The target was an NAD(P)-binding domain-containing protein from Pediococcus, or possibly one domain of it.

Target sequence: MKHVLVMGINSQIGQAFFKLCQQEKNDQLQFNFIEEEKDIPANELQKVQGIALQNAQQLAPLLQRTDILVINVTGWDIDYILDAVMDAIETHNIQLEKIVFRSVAGVNDEYPLEEIKAVTHDQDEFIKQQQYAGKLVDESEIPYTILRPTNMRNSDQLSYQLIEEGKTMKDAQDVSVDAIAQVLSKAISGNQFKNQSIGICG

The starting design was an 81-residue minibinder: SEEEKQLKKDIKEFRELLEKAIKDFKEAEKHTRKSFRELKQALRKGFRPLSDNDDHPEVQELRRQFMKLGRDYWDAVLKQQ

The site was mostly helical and rich in carboxylates, including the target's Asp79, Asp83, Asp87, Glu90 and Glu139. Among them lay Tyr80, Tyr132, Lys128 and Lys135, while a loop contributed Gln54 and Asn55. All structures and binding effects described here came from computation, not measurement.

## Arg48 to lysine

The first mutant had lysine in place of Arg48, which reached from the binder's second helix to form a salt bridge with target Asp87 and a hydrogen bond with Thr91. Following this change, the complex was predicted to be less stable. Lysine made no lasting contact, probably lacking arginine's reach and broad hydrogen-bonding head. The starting design remained the current lead.

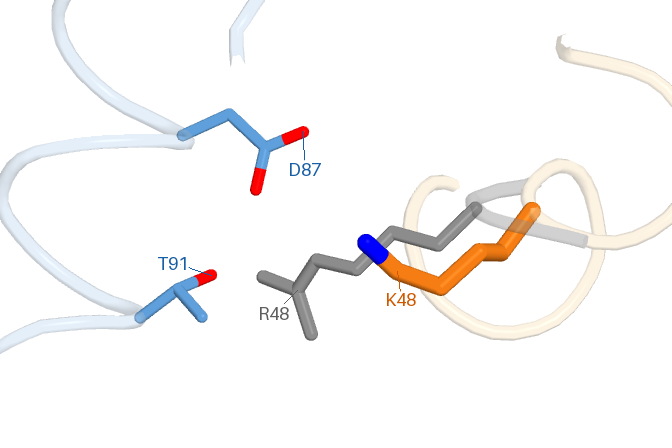
Lysine in place of Arg48 near target Asp87 and Thr91, with the old side chain gray, the new one orange and target residues blue. The close-ups each come from a single predicted structure, whose polar contacts are dashed; the text goes by what most predictions agree on, which may be fewer bonds.

## Asp54 to leucine

Leucine went in place of Asp54, a binder loop residue that grazed target Asn55. This rendered the binder more potent in predicted binding. Leucine settled against Asn55, and binder Lys40 gained a hydrogen bond to target Tyr132. A nonpolar side chain was presumably easier to bury here than a carboxylate. This mutant became the current lead.

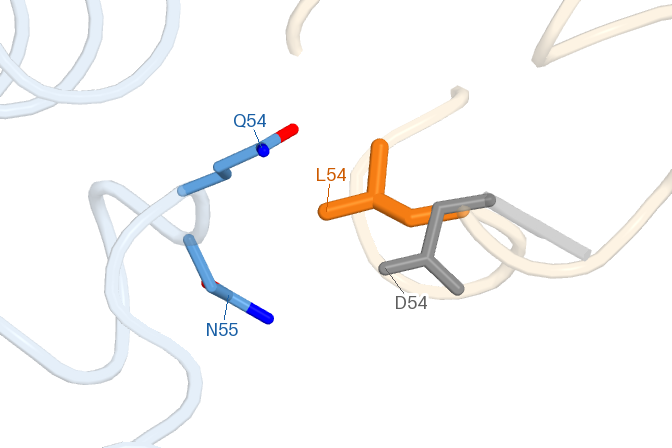
Leucine in place of Asp54, beside target Gln54 and Asn55.

## Met67 to glutamine

On the binder's third helix, glutamine stood in place of Met67, which had nestled among target Asp79, Tyr80, Asp83 and Tyr132. With glutamine there, computed binding fell sharply. It touched Tyr80 and Asp83 but let go of Asp79 and Tyr132, suggesting that a polar amide could not replace methionine's pliable, greasy fit against the tyrosines.

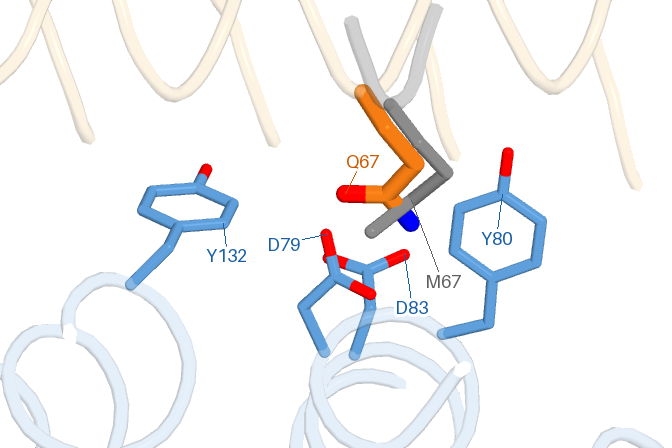
Glutamine in place of Met67, among target Asp79, Tyr80, Asp83 and Tyr132.

## Arg44 to leucine

Next came leucine in place of Arg44, a second-helix residue that bridged to target Asp83 and Glu90 while lying against Asp87. The modelled interaction suffered badly. Leucine still met Asp87 but could form no salt bridges, and binder Lys40 lost its pairing with target Glu139. Leaving this acidic patch uncompensated was the likely cost.

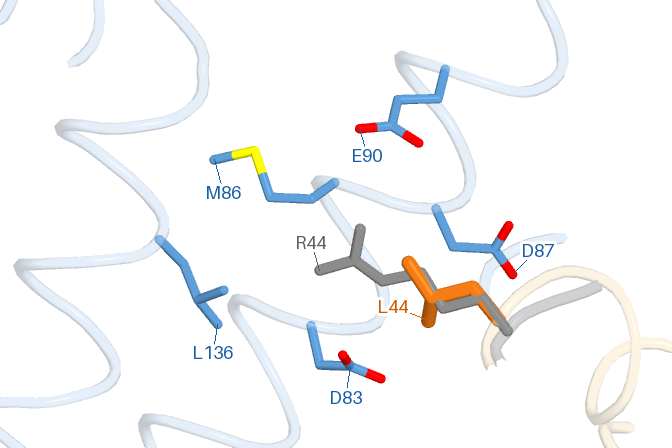
Leucine in place of Arg44, with target Asp83, Met86, Asp87, Glu90 and Leu136.

## Gln41 to lysine

This mutant carried lysine in place of Gln41, which only brushed target Glu90 from the second helix. It was expected to bind about as well as the current lead and was not kept. Lysine rested against Glu90 without forming a salt bridge, which may explain why the added charge bought nothing.

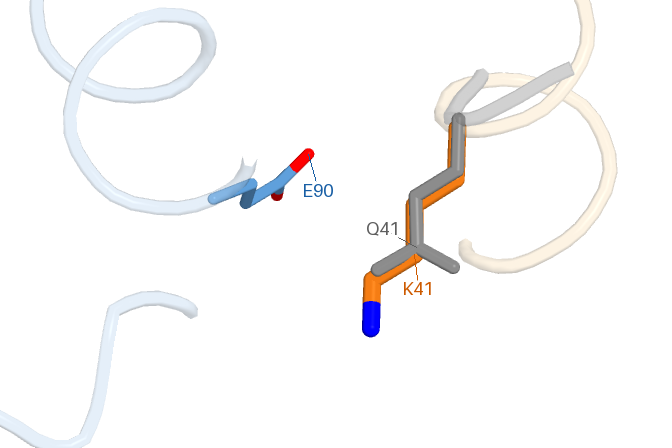
Lysine in place of Gln41, next to target Glu90.

## Arg37 to lysine

A turn away, the change was lysine in place of Arg37, which leaned on target Glu139 and paired with Glu141. The predicted hold was neither tighter nor looser. Lysine preserved both contacts and added a hydrogen bond to the Glu139 backbone, so either cation seemed adequate. The current lead kept arginine.

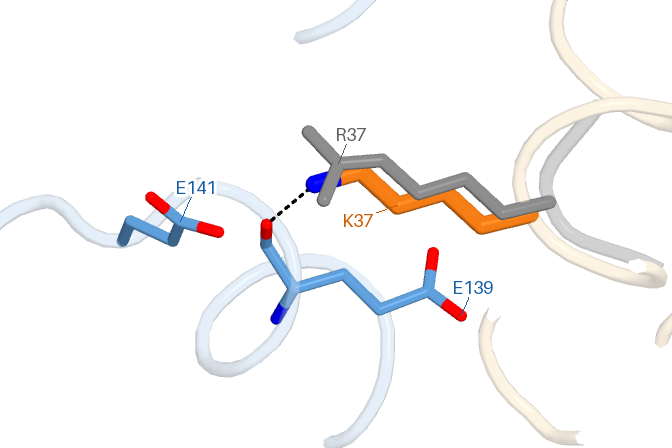
Lysine in place of Arg37, with target Glu139 and Glu141.

## Arg64 to tryptophan

Tryptophan went in place of Arg64, a third-helix residue in glancing contact with target Tyr80. Afterward, the computed complex was less stable. The indole only skimmed Tyr80 and Glu125. Elsewhere, binder Phe36 gained contacts, while binder Leu54 left target Asn55 and binder Lys40 lost its hydrogen bond to target Tyr132. These shifts may have mattered, but the local contacts explained little.

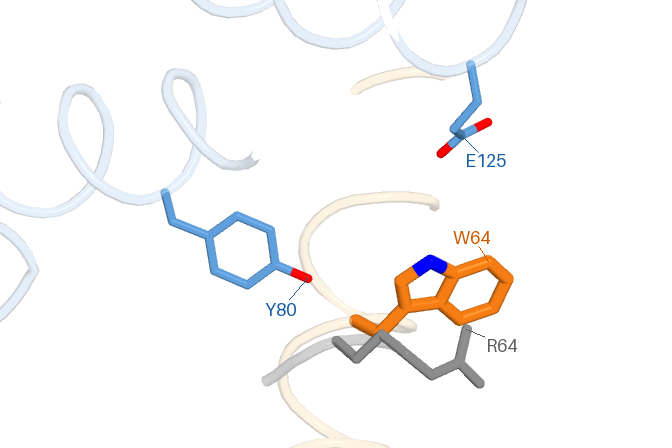
Tryptophan in place of Arg64, near target Tyr80 and Glu125.

## Arg63 to threonine

Threonine was tried in place of Arg63, which extended from the third helix to lie against target Tyr80 and Gln54 and hydrogen-bond to the latter's backbone. The change left the binder less potent in predicted binding. Threonine retained only Tyr80, apparently too short to reach the target loop.

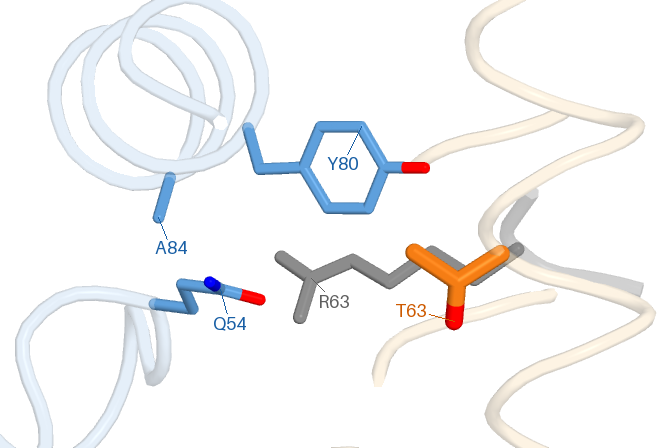
Threonine in place of Arg63, with target Gln54, Tyr80 and Ala84.

## Gly70 to tryptophan

Further along that helix came tryptophan in place of Gly70, which scarcely met target Tyr132. With the ring installed, modelled binding dropped steeply. Tryptophan pressed against target Asp83, and binder Lys40 lost contacts with target Tyr132 and Leu136. Glycine probably left room for a close approach that the indole disturbed.

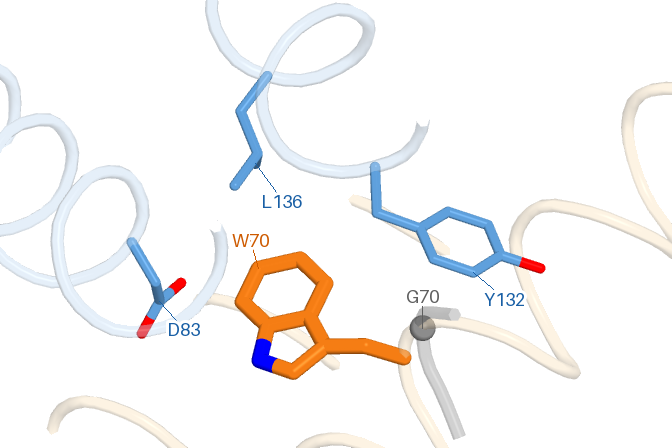
Tryptophan in place of Gly70, among target Asp83, Tyr132 and Leu136.

## Ser51 to leucine

This mutant had leucine in place of Ser51, which sat late in the second helix against target Gln57. The predicted interaction benefited. Leucine kept that contact and engaged target Asn55 through packing and a hydrogen bond from its own backbone. Binder Leu54 also reached target Gln54, and binder Phe36 met target Tyr132. Fuller coverage of the loop plausibly outweighed contacts lost by binder Arg37 and Lys40. The current lead now carried both leucines.

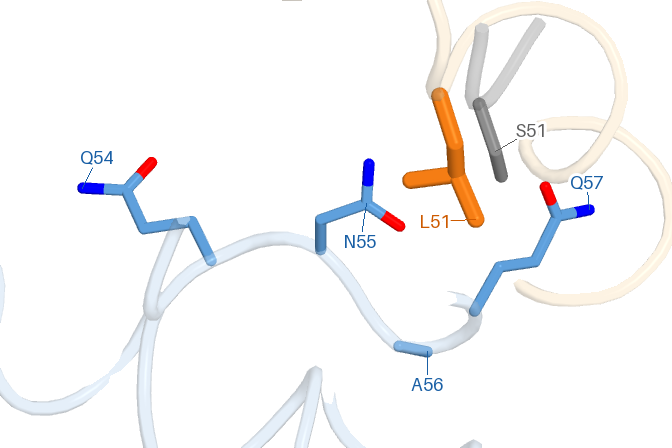
Leucine in place of Ser51, beside target Gln54, Asn55, Ala56 and Gln57.

## Arg63 to valine

Valine went in place of Arg63, which in the current lead touched target Tyr80 and hydrogen-bonded to both backbone and side chain of target Gln54. The mutant was expected to bind far less avidly. The binder shifted, bringing valine against target Thr91 and parting binder Met67 from target Tyr132. Arginine's bonds may therefore have helped set the binder's orientation.

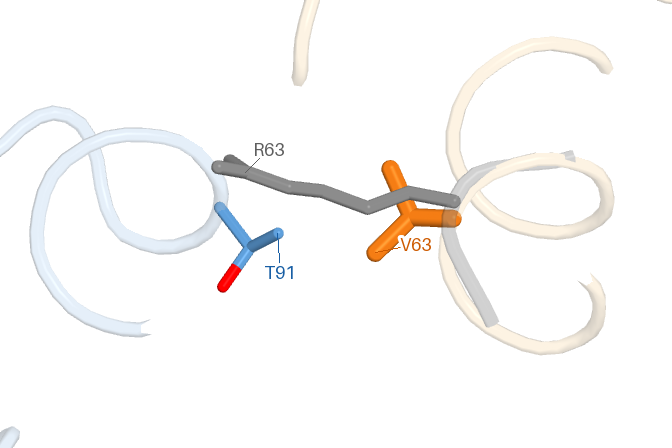
Valine in place of Arg63 near target Thr91, with the old binder laid onto the new pose.

## Arg63 to leucine

The change here was leucine in place of Arg63, the same partner of target Gln54 and Tyr80. The computed hold was much looser. The binder could not be placed reliably, so there were no contacts to interpret, though the result suggested that nonpolar bulk could not replace arginine's reach and hydrogen bonding.

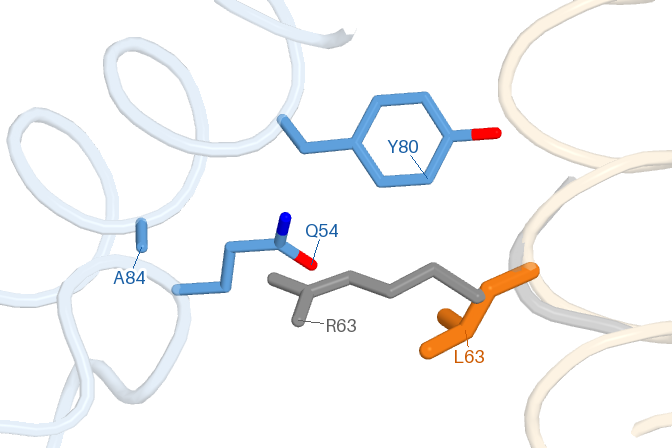
Leucine in place of Arg63, laid onto the earlier design's pose beside target Gln54, Tyr80 and Ala84.

## Leu54 to isoleucine

In the binder loop, isoleucine stood in place of Leu54, which lay against target Gln54 and Asn55. Following this swap, the modelled complex was far less stable. Isoleucine found no steady partner, and binder Leu51 lost its grip on target Asn55. Shape evidently mattered beyond hydrophobicity, perhaps because branching next to the backbone suited this loop poorly.

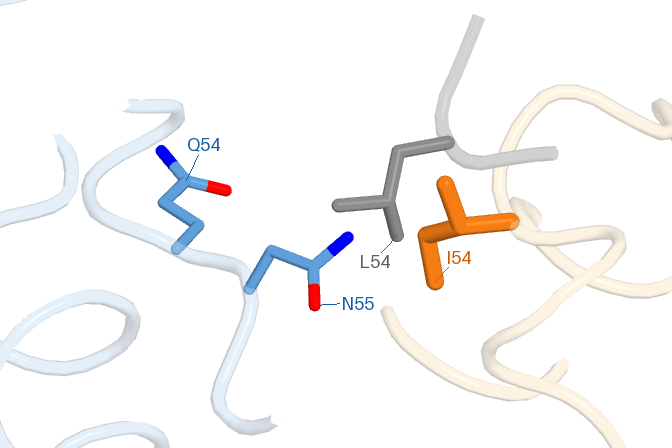
Isoleucine in place of Leu54, beside target Gln54 and Asn55.

## Arg64 to phenylalanine

Phenylalanine was tried in place of Arg64, still only grazing target Tyr80. This rendered the binder less potent in predicted binding. The ring engaged Tyr80 no further, and binder Arg71 lost its salt bridge to target Asp79 and its contact with Gln129. Since both aromatics fared worse, Arg64's charge may have complemented the acidic surface from a distance.

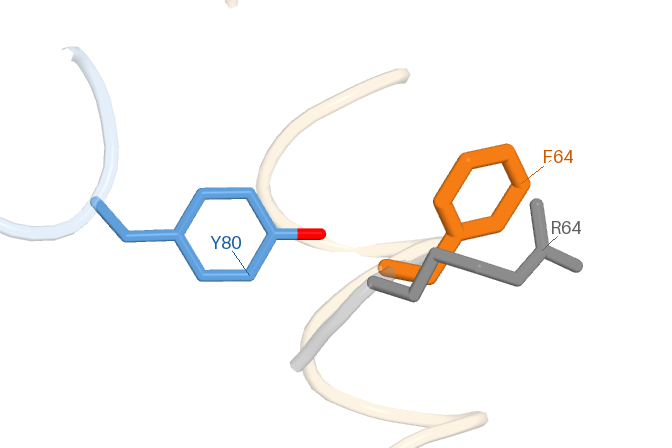
Phenylalanine in place of Arg64, near target Tyr80.

## Arg44 to isoleucine

Isoleucine went in place of Arg44, which crossed target Asp87 and paired with Asp83 and Glu90. With this change, predicted binding fell. Like leucine, isoleucine kept only the Asp87 contact. Binder Lys40 picked up a salt bridge to target Asp83, but apparently could not make up for the arginine.

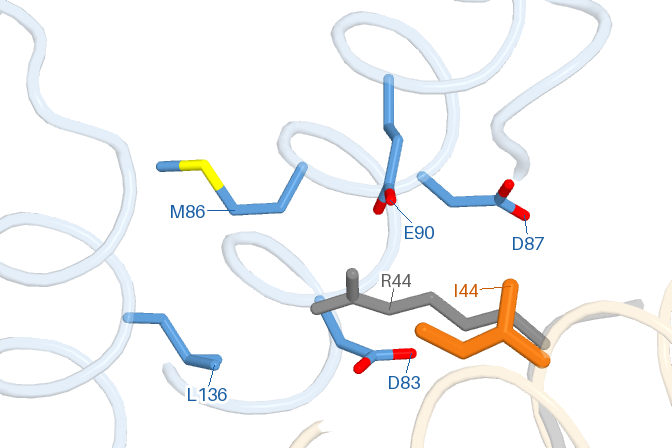
Isoleucine in place of Arg44, with target Asp83, Met86, Asp87, Glu90 and Leu136.

## Lys40 to glutamate

This mutant had glutamate in place of Lys40, a second-helix residue by now only in light contact with target Tyr132, Leu136 and Glu139. The modelled interaction benefited. Glutamate lay against Tyr132, hydrogen-bonded to it and formed a salt bridge with target Lys135. Binder Arg33 exchanged its like-charge encounter with Lys135 for a salt bridge to target Asp138. These gains seemingly outweighed glutamate's closeness to Glu139 and the loss of binder Leu51's contacts with target Asn55. The change was kept.

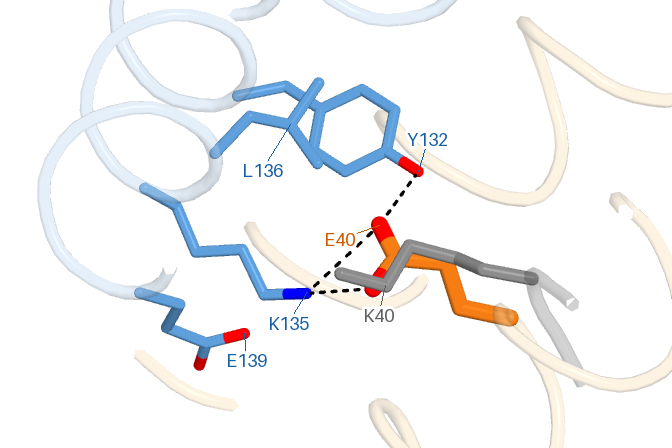
Glutamate in place of Lys40, among target Tyr132, Lys135, Leu136 and Glu139.

## The resulting design

The best design overall combined Glu40, Leu51 and Leu54. Its interface was confidently modelled, and it was predicted to bind far better than the start.

Final sequence: SEEEKQLKKDIKEFRELLEKAIKDFKEAEKHTRKSFRELEQALRKGFRPLLDNLDHPEVQELRRQFMKLGRDYWDAVLKQQ

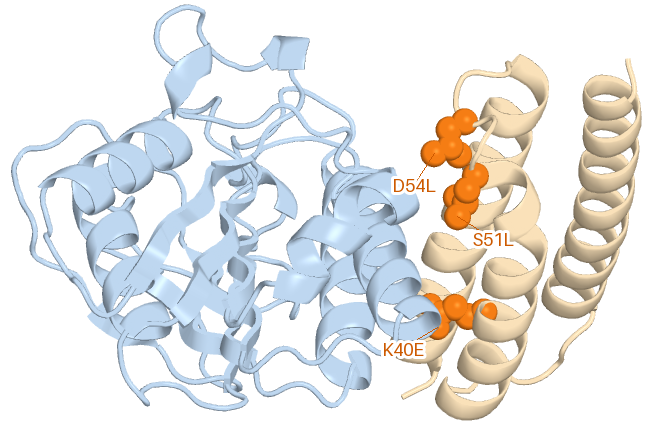
The whole final complex, with the target pale blue, the binder pale orange and side chains that differ from the start as orange spheres.

## What this target wanted

The predictions favored arginines at binder positions 44 and 48, facing the target's acidic Asp83, Asp87 and Glu90, and at 63, reaching target Gln54. Charge matching was local, since binder position 40, beside target Lys135 and Tyr132, preferred glutamate. They also favored methionine at 67 against the target's tyrosines, and leucines at 51 and 54 around its loop. Binder Arg71, Trp74 and Asp75 contacted the target helix bearing Lys128 and Tyr132 but were never varied, while binder positions 37 and 41 tolerated lysine.

The changes to avoid, by these predictions, were shorter or uncharged replacements for the anchoring arginines, a polar amide at 67, isoleucine's branching at 54, aromatic rings at 64, and a bulky side chain in place of Gly70.